# Editing a nanobody against a NIPSNAP family protein

The target, a NIPSNAP family protein from Leisingera: MLYDLRTYRCRPGTMRRQLDFYAEQGFDAQRRHLGEPLFYGSVETGDVNSYVHLWQYRDAADRQTRRAALYKDPDWLEYRTRGAAFGYQTEQHNTLLRPAAFWTPPHQD

The starting nanobody, numbered sequentially along its chain: QVQLQESGGGLVQAGDSLRLSCTTSGSVSSVIAYGWFRQAPGEEREFGASIIRSGKTFYADSVKGRFTISRDNAKNTVYLQMNSLKAEDTAVYYCAALSALNTDSDGLYGYWGQGTQVTVSS

All structures and outcomes here are computational predictions, not experimental measurements.

## Step 1

Problem: What do Leu98→Gly and Ser99→Val do in the binder's CDR3 loop?

Solution: The variant is expected to be a weaker binder. Leu98 lay against the target's helical residues Arg80 and Ala84, and the backbone of Ser99 hydrogen-bonded to Arg80. Neither replacement keeps a steady contact, and the pose shifts, perhaps because the loop loses support. The starting sequence remains the working design.

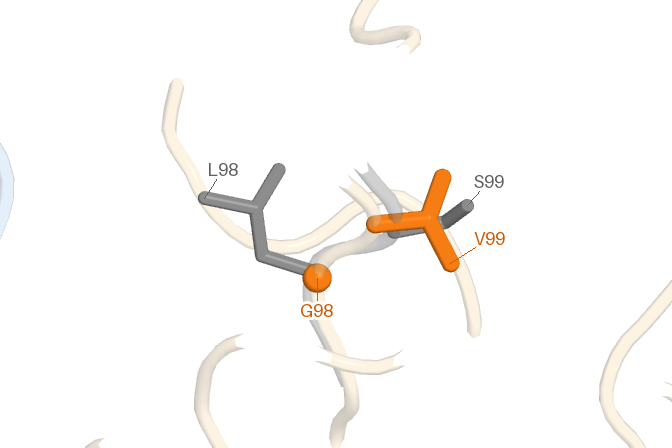
Leu98→Gly and Ser99→Val, with the old binder laid onto the new pose, old side chains gray and new ones orange; target residues, blue in other close-ups, are too distant to appear. Only one of the repeated predictions is pictured each time, with dashes for its possible hydrogen bonds; the discussion ignores those that don't recur across predictions.

## Step 2

Problem: How does CDR3 take the larger side chains of Thr103→Tyr and Gly107→Leu?

Solution: Predicted affinity rises. Tyr103 keeps threonine's contact with the target's Tyr71, adds Ala68 and makes a backbone hydrogen bond to Arg67. Leu107 gives up glycine's backbone bond with target Ala84 but nestles against Tyr79, Arg80, Gly83 and Gln89. Burying more surface probably helps, though either edit could be responsible. Both enter the working design.

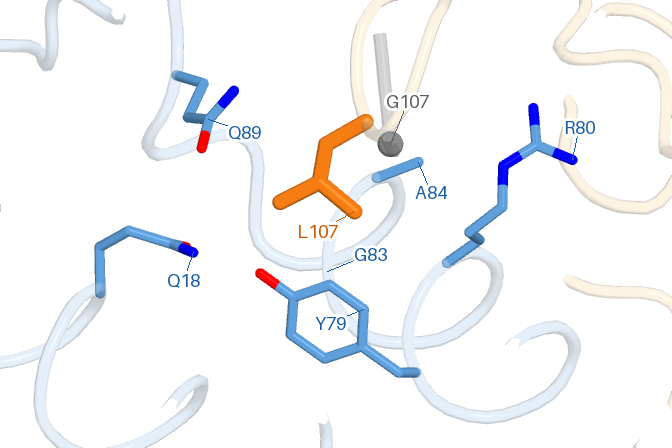
Gly107→Leu among target residues including Tyr79, Arg80, Gly83 and Gln89.

## Step 3

Problem: What follows from two polar edits, Ile32→Gln in CDR1 and Leu107→Asn in CDR3?

Solution: The pair comes out behind in the prediction and is dropped. Gln32 still touches the target's Leu77 and Thr81 but loses Arg80. Asn107 hydrogen-bonds to target Tyr79 and Gln89, yet it too stops resting against Arg80. The new bonds may not repay the lost nonpolar contact.

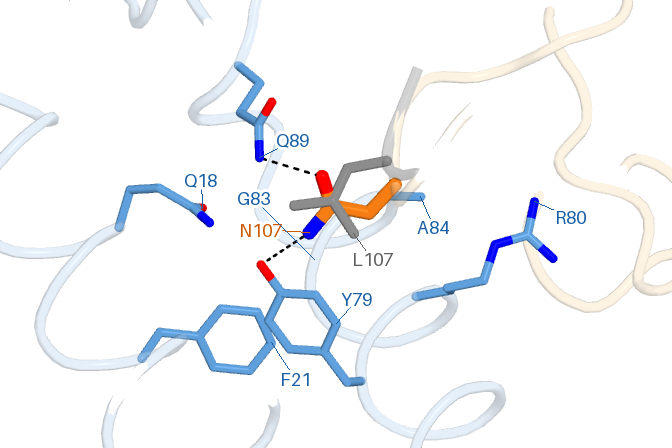
Leu107→Asn beside the target's Tyr79, Arg80, Gly83 and Gln89.

## Step 4

Problem: What is the effect of Ala33→Leu in CDR1 with Ser50→Thr in CDR2?

Solution: The calculation strongly disfavors the pair, and neither edit is kept. Ala33 only grazed the target's Thr81, while Ser50 sat against Ala85 and hydrogen-bonded to its backbone. The variant cannot be placed reliably, so its contacts are unknown. Threonine retains a hydroxyl, which suggests that added bulk at either position is the trouble.

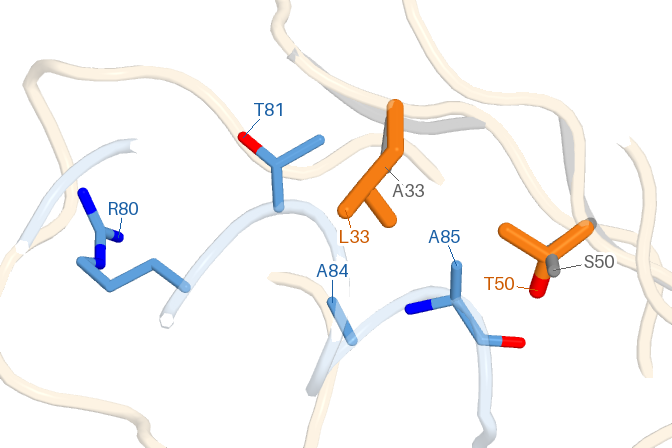
Ala33→Leu and Ser50→Thr laid onto the earlier pose, near target Thr81, Ala84 and Ala85.

## Step 5

Problem: How does Ser105→Tyr in CDR3 fare?

Solution: It scores above the working design in the prediction and is carried forward. Tyr105 keeps serine's backbone hydrogen bond to the target's Arg80, adds one to Tyr71 and leans on Gln92 in a strand. The ring's broad surface may explain the gain, which comes even though the binder's Asp104 loses a salt bridge to target Arg63.

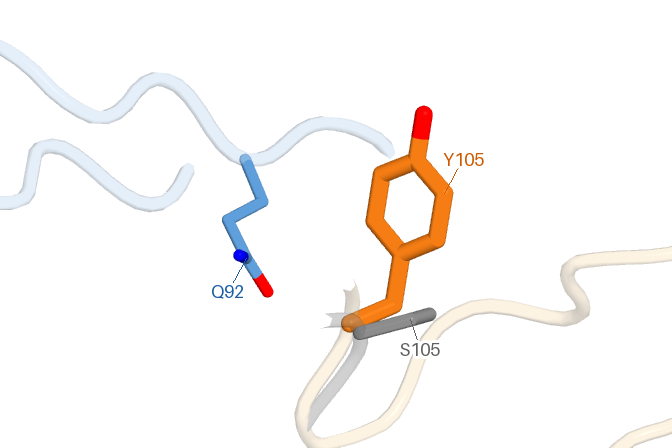
Ser105→Tyr next to the target's Gln92.

## Step 6

Problem: What happens with Ile52→His in CDR2 and Tyr103→Val in CDR3?

Solution: Predicted affinity falls sharply, and the working design stands. Ile52 touched the target's Thr81, and Tyr103 covered Ala68 and Tyr71. No dependable pose emerges. Histidine brings a polar ring to an aliphatic contact and valine shortens the loop's reach, so either could contribute.

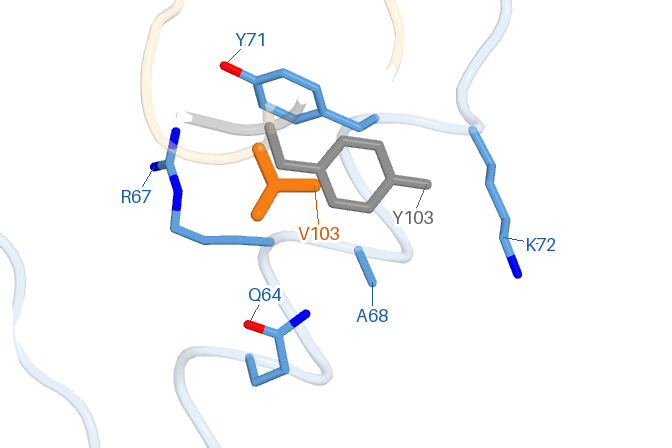
Tyr103→Val near the target's Arg67, Ala68 and Tyr71.

## Step 7

Problem: And Ile52→Tyr on its own?

Solution: This variant is expected to be a much weaker binder, so isoleucine stays. With no trustworthy placement to inspect, we can only infer that a ring fits poorly where Ile52 meets the target's Thr81. That would also fit the histidine result.

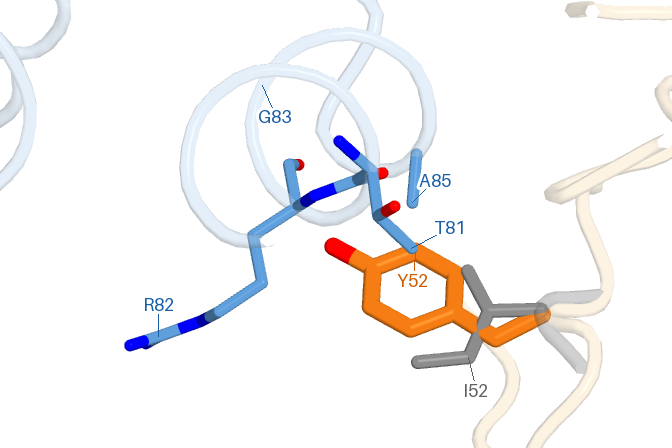
Ile52→Tyr laid onto the earlier pose, near target Thr81, Arg82 and Ala85.

## Step 8

Problem: What do Tyr103→Met and Asp106→Glu do together in CDR3?

Solution: The calculation favors them, and both join the working design. Met103 keeps the target's Ala68 and Tyr71, while also lying against Arg67 and bonding to it through the backbone. Glu106 retains aspartate's hydrogen bond to target Tyr8, its contact with Trp76 and its backbone bonds to Arg80 and Gln92. It newly reaches Tyr79, but loses the salt bridges to Arg6 and Arg67 and the bond to Tyr71.

The binder's Tyr105 also slips off target Gln92. A closer fit by flexible side chains may outweigh these losses, though neither edit can be credited alone.

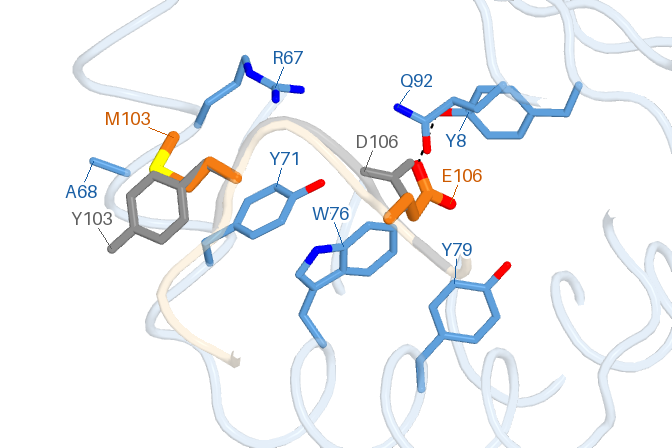
Tyr103→Met and Asp106→Glu amid target Tyr8, Arg67, Tyr71, Trp76 and Tyr79.

## Step 9

Problem: How does CDR3 respond to Leu98→Asn with Asn102→Phe?

Solution: The pair comes out far behind in the prediction and is discarded. Leu98 by now only brushed the target's Arg80 and Ala84, and Asn102 bonded to Arg80 through its backbone. The variant has no reliable pose. Those contacts do little to explain so large a loss; the original side chains may help shape the loop.

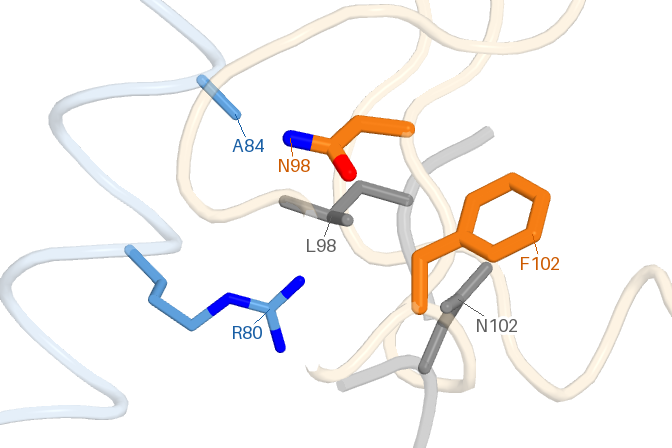
Leu98→Asn and Asn102→Phe with the target's Arg80 and Ala84.

## Step 10

Problem: What does Asp104→Thr in CDR3 change?

Solution: Predicted affinity drops steeply, so aspartate is retained. Its only steady contact was a backbone hydrogen bond to the target's Gln92, which threonine could in principle make, yet the complex cannot be modelled with confidence. Aspartate may steady the loop or complement the nearby target residues Arg6, Arg63 and Arg67, its salt-bridge partners in earlier designs.

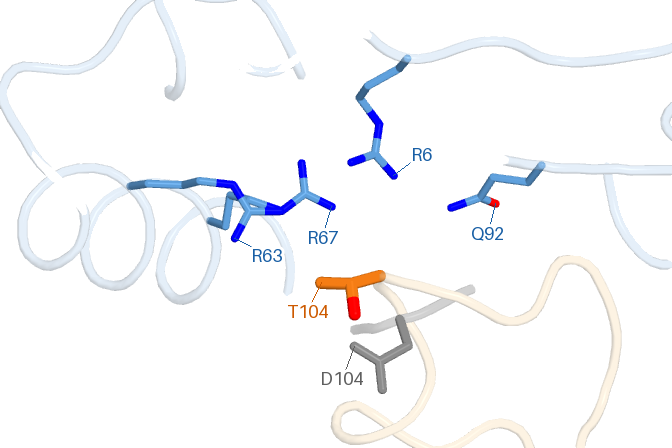
Asp104→Thr near target Arg6, Arg63, Arg67 and Gln92.

## Step 11

Problem: What comes of Met103→Val and Glu106→Leu in CDR3?

Solution: The variant scores far below the working design in the prediction and is set aside. Its placement is uncertain. Leucine cannot reproduce glutamate's hydrogen bond to the target's Tyr8, and valine probably cannot span Arg67, Ala68 and Tyr71 as methionine does. Their separate costs are unknown.

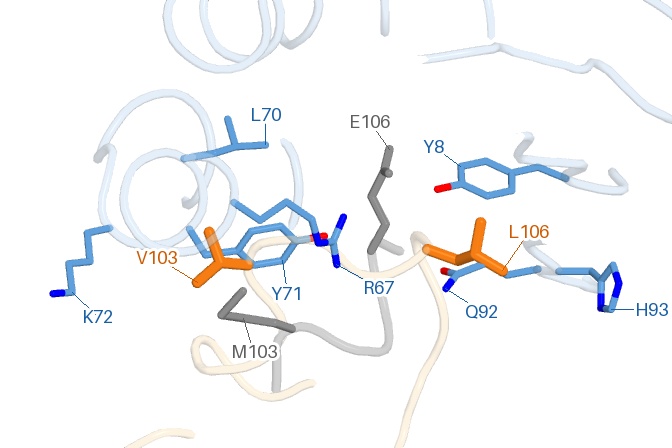
Met103→Val and Glu106→Leu laid onto the earlier pose, near target Tyr8, Arg67 and Tyr71.

## Step 12

Problem: How does Ser50→Tyr in CDR2 turn out?

Solution: It is heavily disfavored by the calculation, with no credible pose, and serine remains. Serine's short side chain bonded to the backbone of the target's Ala85. Tyrosine carries its hydroxyl much farther out, on a ring that probably crowds this close approach.

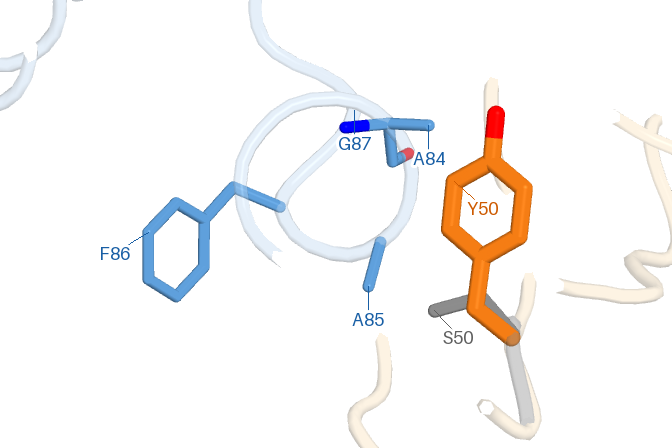
Ser50→Tyr laid onto the earlier pose, beside target Ala84, Ala85, Phe86 and Gly87.

## Step 13

Problem: What if Met103→Thr and Leu107→Gly restore two starting residues in CDR3?

Solution: Predicted affinity falls a long way, and the reversal is rejected. Glycine has no side chain to lay against the target's Tyr79, Arg80, Gly83 and Gln89, and threonine offers less reach toward Arg67. The pose becomes unreliable although the starting design accommodated both residues, so the binder's Tyr105 and Glu106 may depend on their larger neighbors.

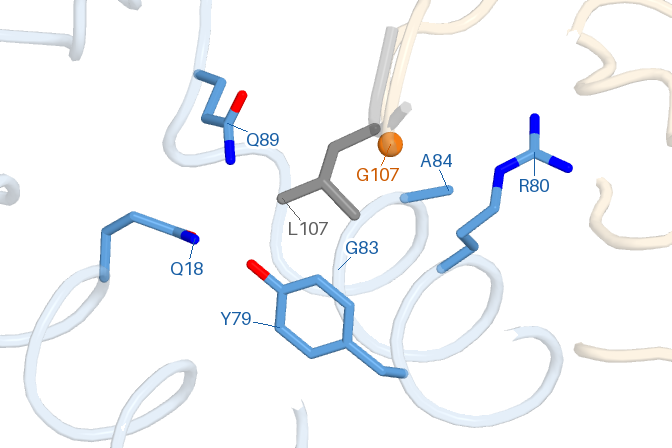
Leu107→Gly facing the target's Tyr79, Arg80, Gly83 and Gln89.

## Step 14

Problem: What does Leu107→Asn do without a partner edit?

Solution: The variant is expected to be a far weaker binder, and leucine stays. Asn107 hydrogen-bonds to the target's Tyr79 and Gln89 and to the backbone of Tyr79 and Arg80. However, it no longer rests against Arg80 or Gln89, and the binder's Ile32 loses Arg80 too. A polar group must shed water to make such bonds, which may be why this site prefers leucine.

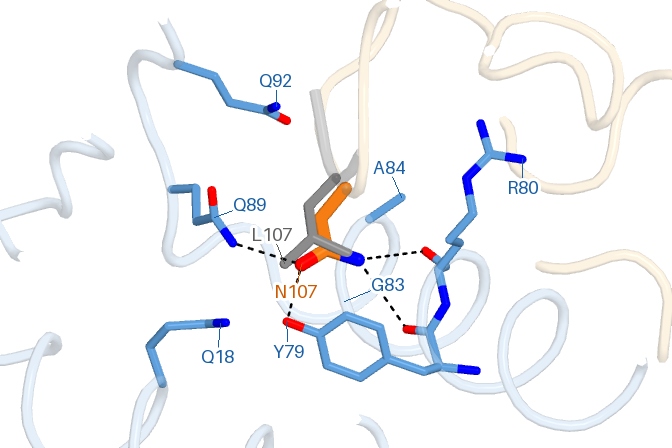
Leu107→Asn among target Tyr79, Arg80, Gly83 and Gln89.

## Step 15

Problem: What follows from Ser50→Val in CDR2 with Glu106→Arg in CDR3?

Solution: The pair lands well behind in the prediction and is not adopted. Val50 loses serine's hydrogen bond and hardly reaches the target's Ala85. Arg106 leaves target Tyr8, Trp76 and Tyr79, bonding instead to the backbone of Gln89 and Thr90, and the pose shifts. A long, positive side chain plausibly suits glutamate's arginine-flanked site poorly.

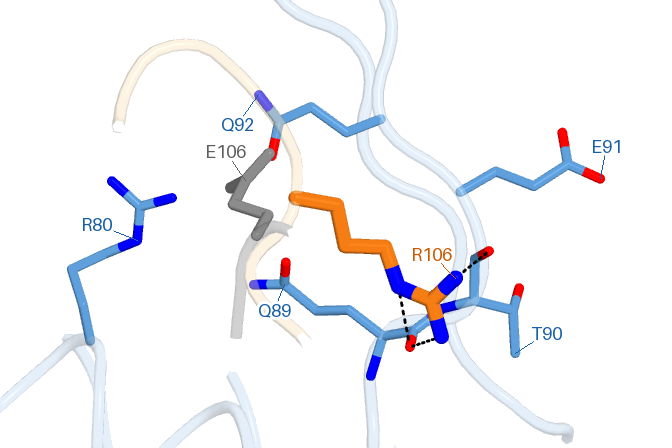
Glu106→Arg near target Gln89, Thr90 and Gln92, with the old binder laid onto the new pose.

## Step 16

Problem: How do Ser50→Met in CDR2 and Leu107→Ile in CDR3 fare?

Solution: The calculation strongly disfavors them, leaving the working design unchanged. Met50 touches the target's Thr81 and Ala85 but lacks serine's hydrogen bond. Ile107 keeps target Gln89 while trading Tyr79, Arg80 and Gly83 for the strand residues Glu91 and Gln92. The pose moves, and the binder's Phe47 loses target Phe86 and Gly87. Methionine's bulk or isoleucine's different branching could cause the shift.

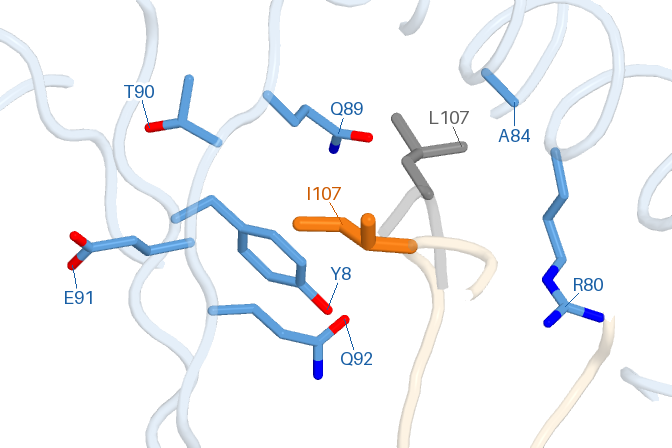
Leu107→Ile near the target's Gln89, Thr90, Glu91 and Gln92.

## What this target wants

The best design comes from step 8 and carries Thr103→Met, Ser105→Tyr, Asp106→Glu and Gly107→Leu. It is expected to be a much stronger binder than the start, and its interface is modelled with confidence.

Its sequence: QVQLQESGGGLVQAGDSLRLSCTTSGSVSSVIAYGWFRQAPGEEREFGASIIRSGKTFYADSVKGRFTISRDNAKNTVYLQMNSLKAEDTAVYYCAALSALNMDYELLYGYWGQGTQVTVSS

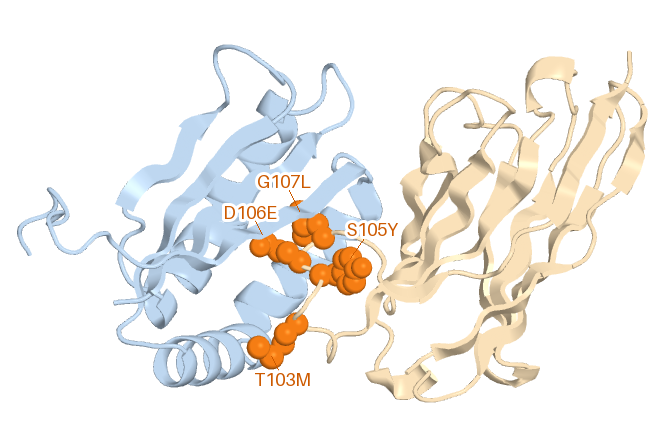
The final complex, with the target pale blue, the binder pale orange and the changed side chains as orange spheres.

CDR3 carries most of the modelled interface. The backbones of binder residues 99, 100, 102, 105 and 106 hydrogen-bond to the target's Arg80. The binder's Leu108 lies along target Gln89 to Gln92, and its Tyr109 holds target Ala84.

Within that loop, the predictions favor a long side chain such as methionine at 103, aspartate at 104 and tyrosine at 105. They favor an acid at 106 that bonds to target Tyr8, and leucine at 107 against target Tyr79 and Arg80. Elsewhere they favor keeping the binder's small, hydrogen-bonding Ser50 at target Ala85, and its aliphatic Ile32 and Ile52 at target Thr81. The binder's Phe47 and Phe58, never edited, cover target Phe86.

The predictions argue most directly against tyrosine at binder positions 50 and 52, threonine at 104 and asparagine at 107, however many hydrogen bonds the last offers. From paired edits only, they also caution against other enlargements at 50, shortening 103, removing the acid at 106 and replacing Leu98.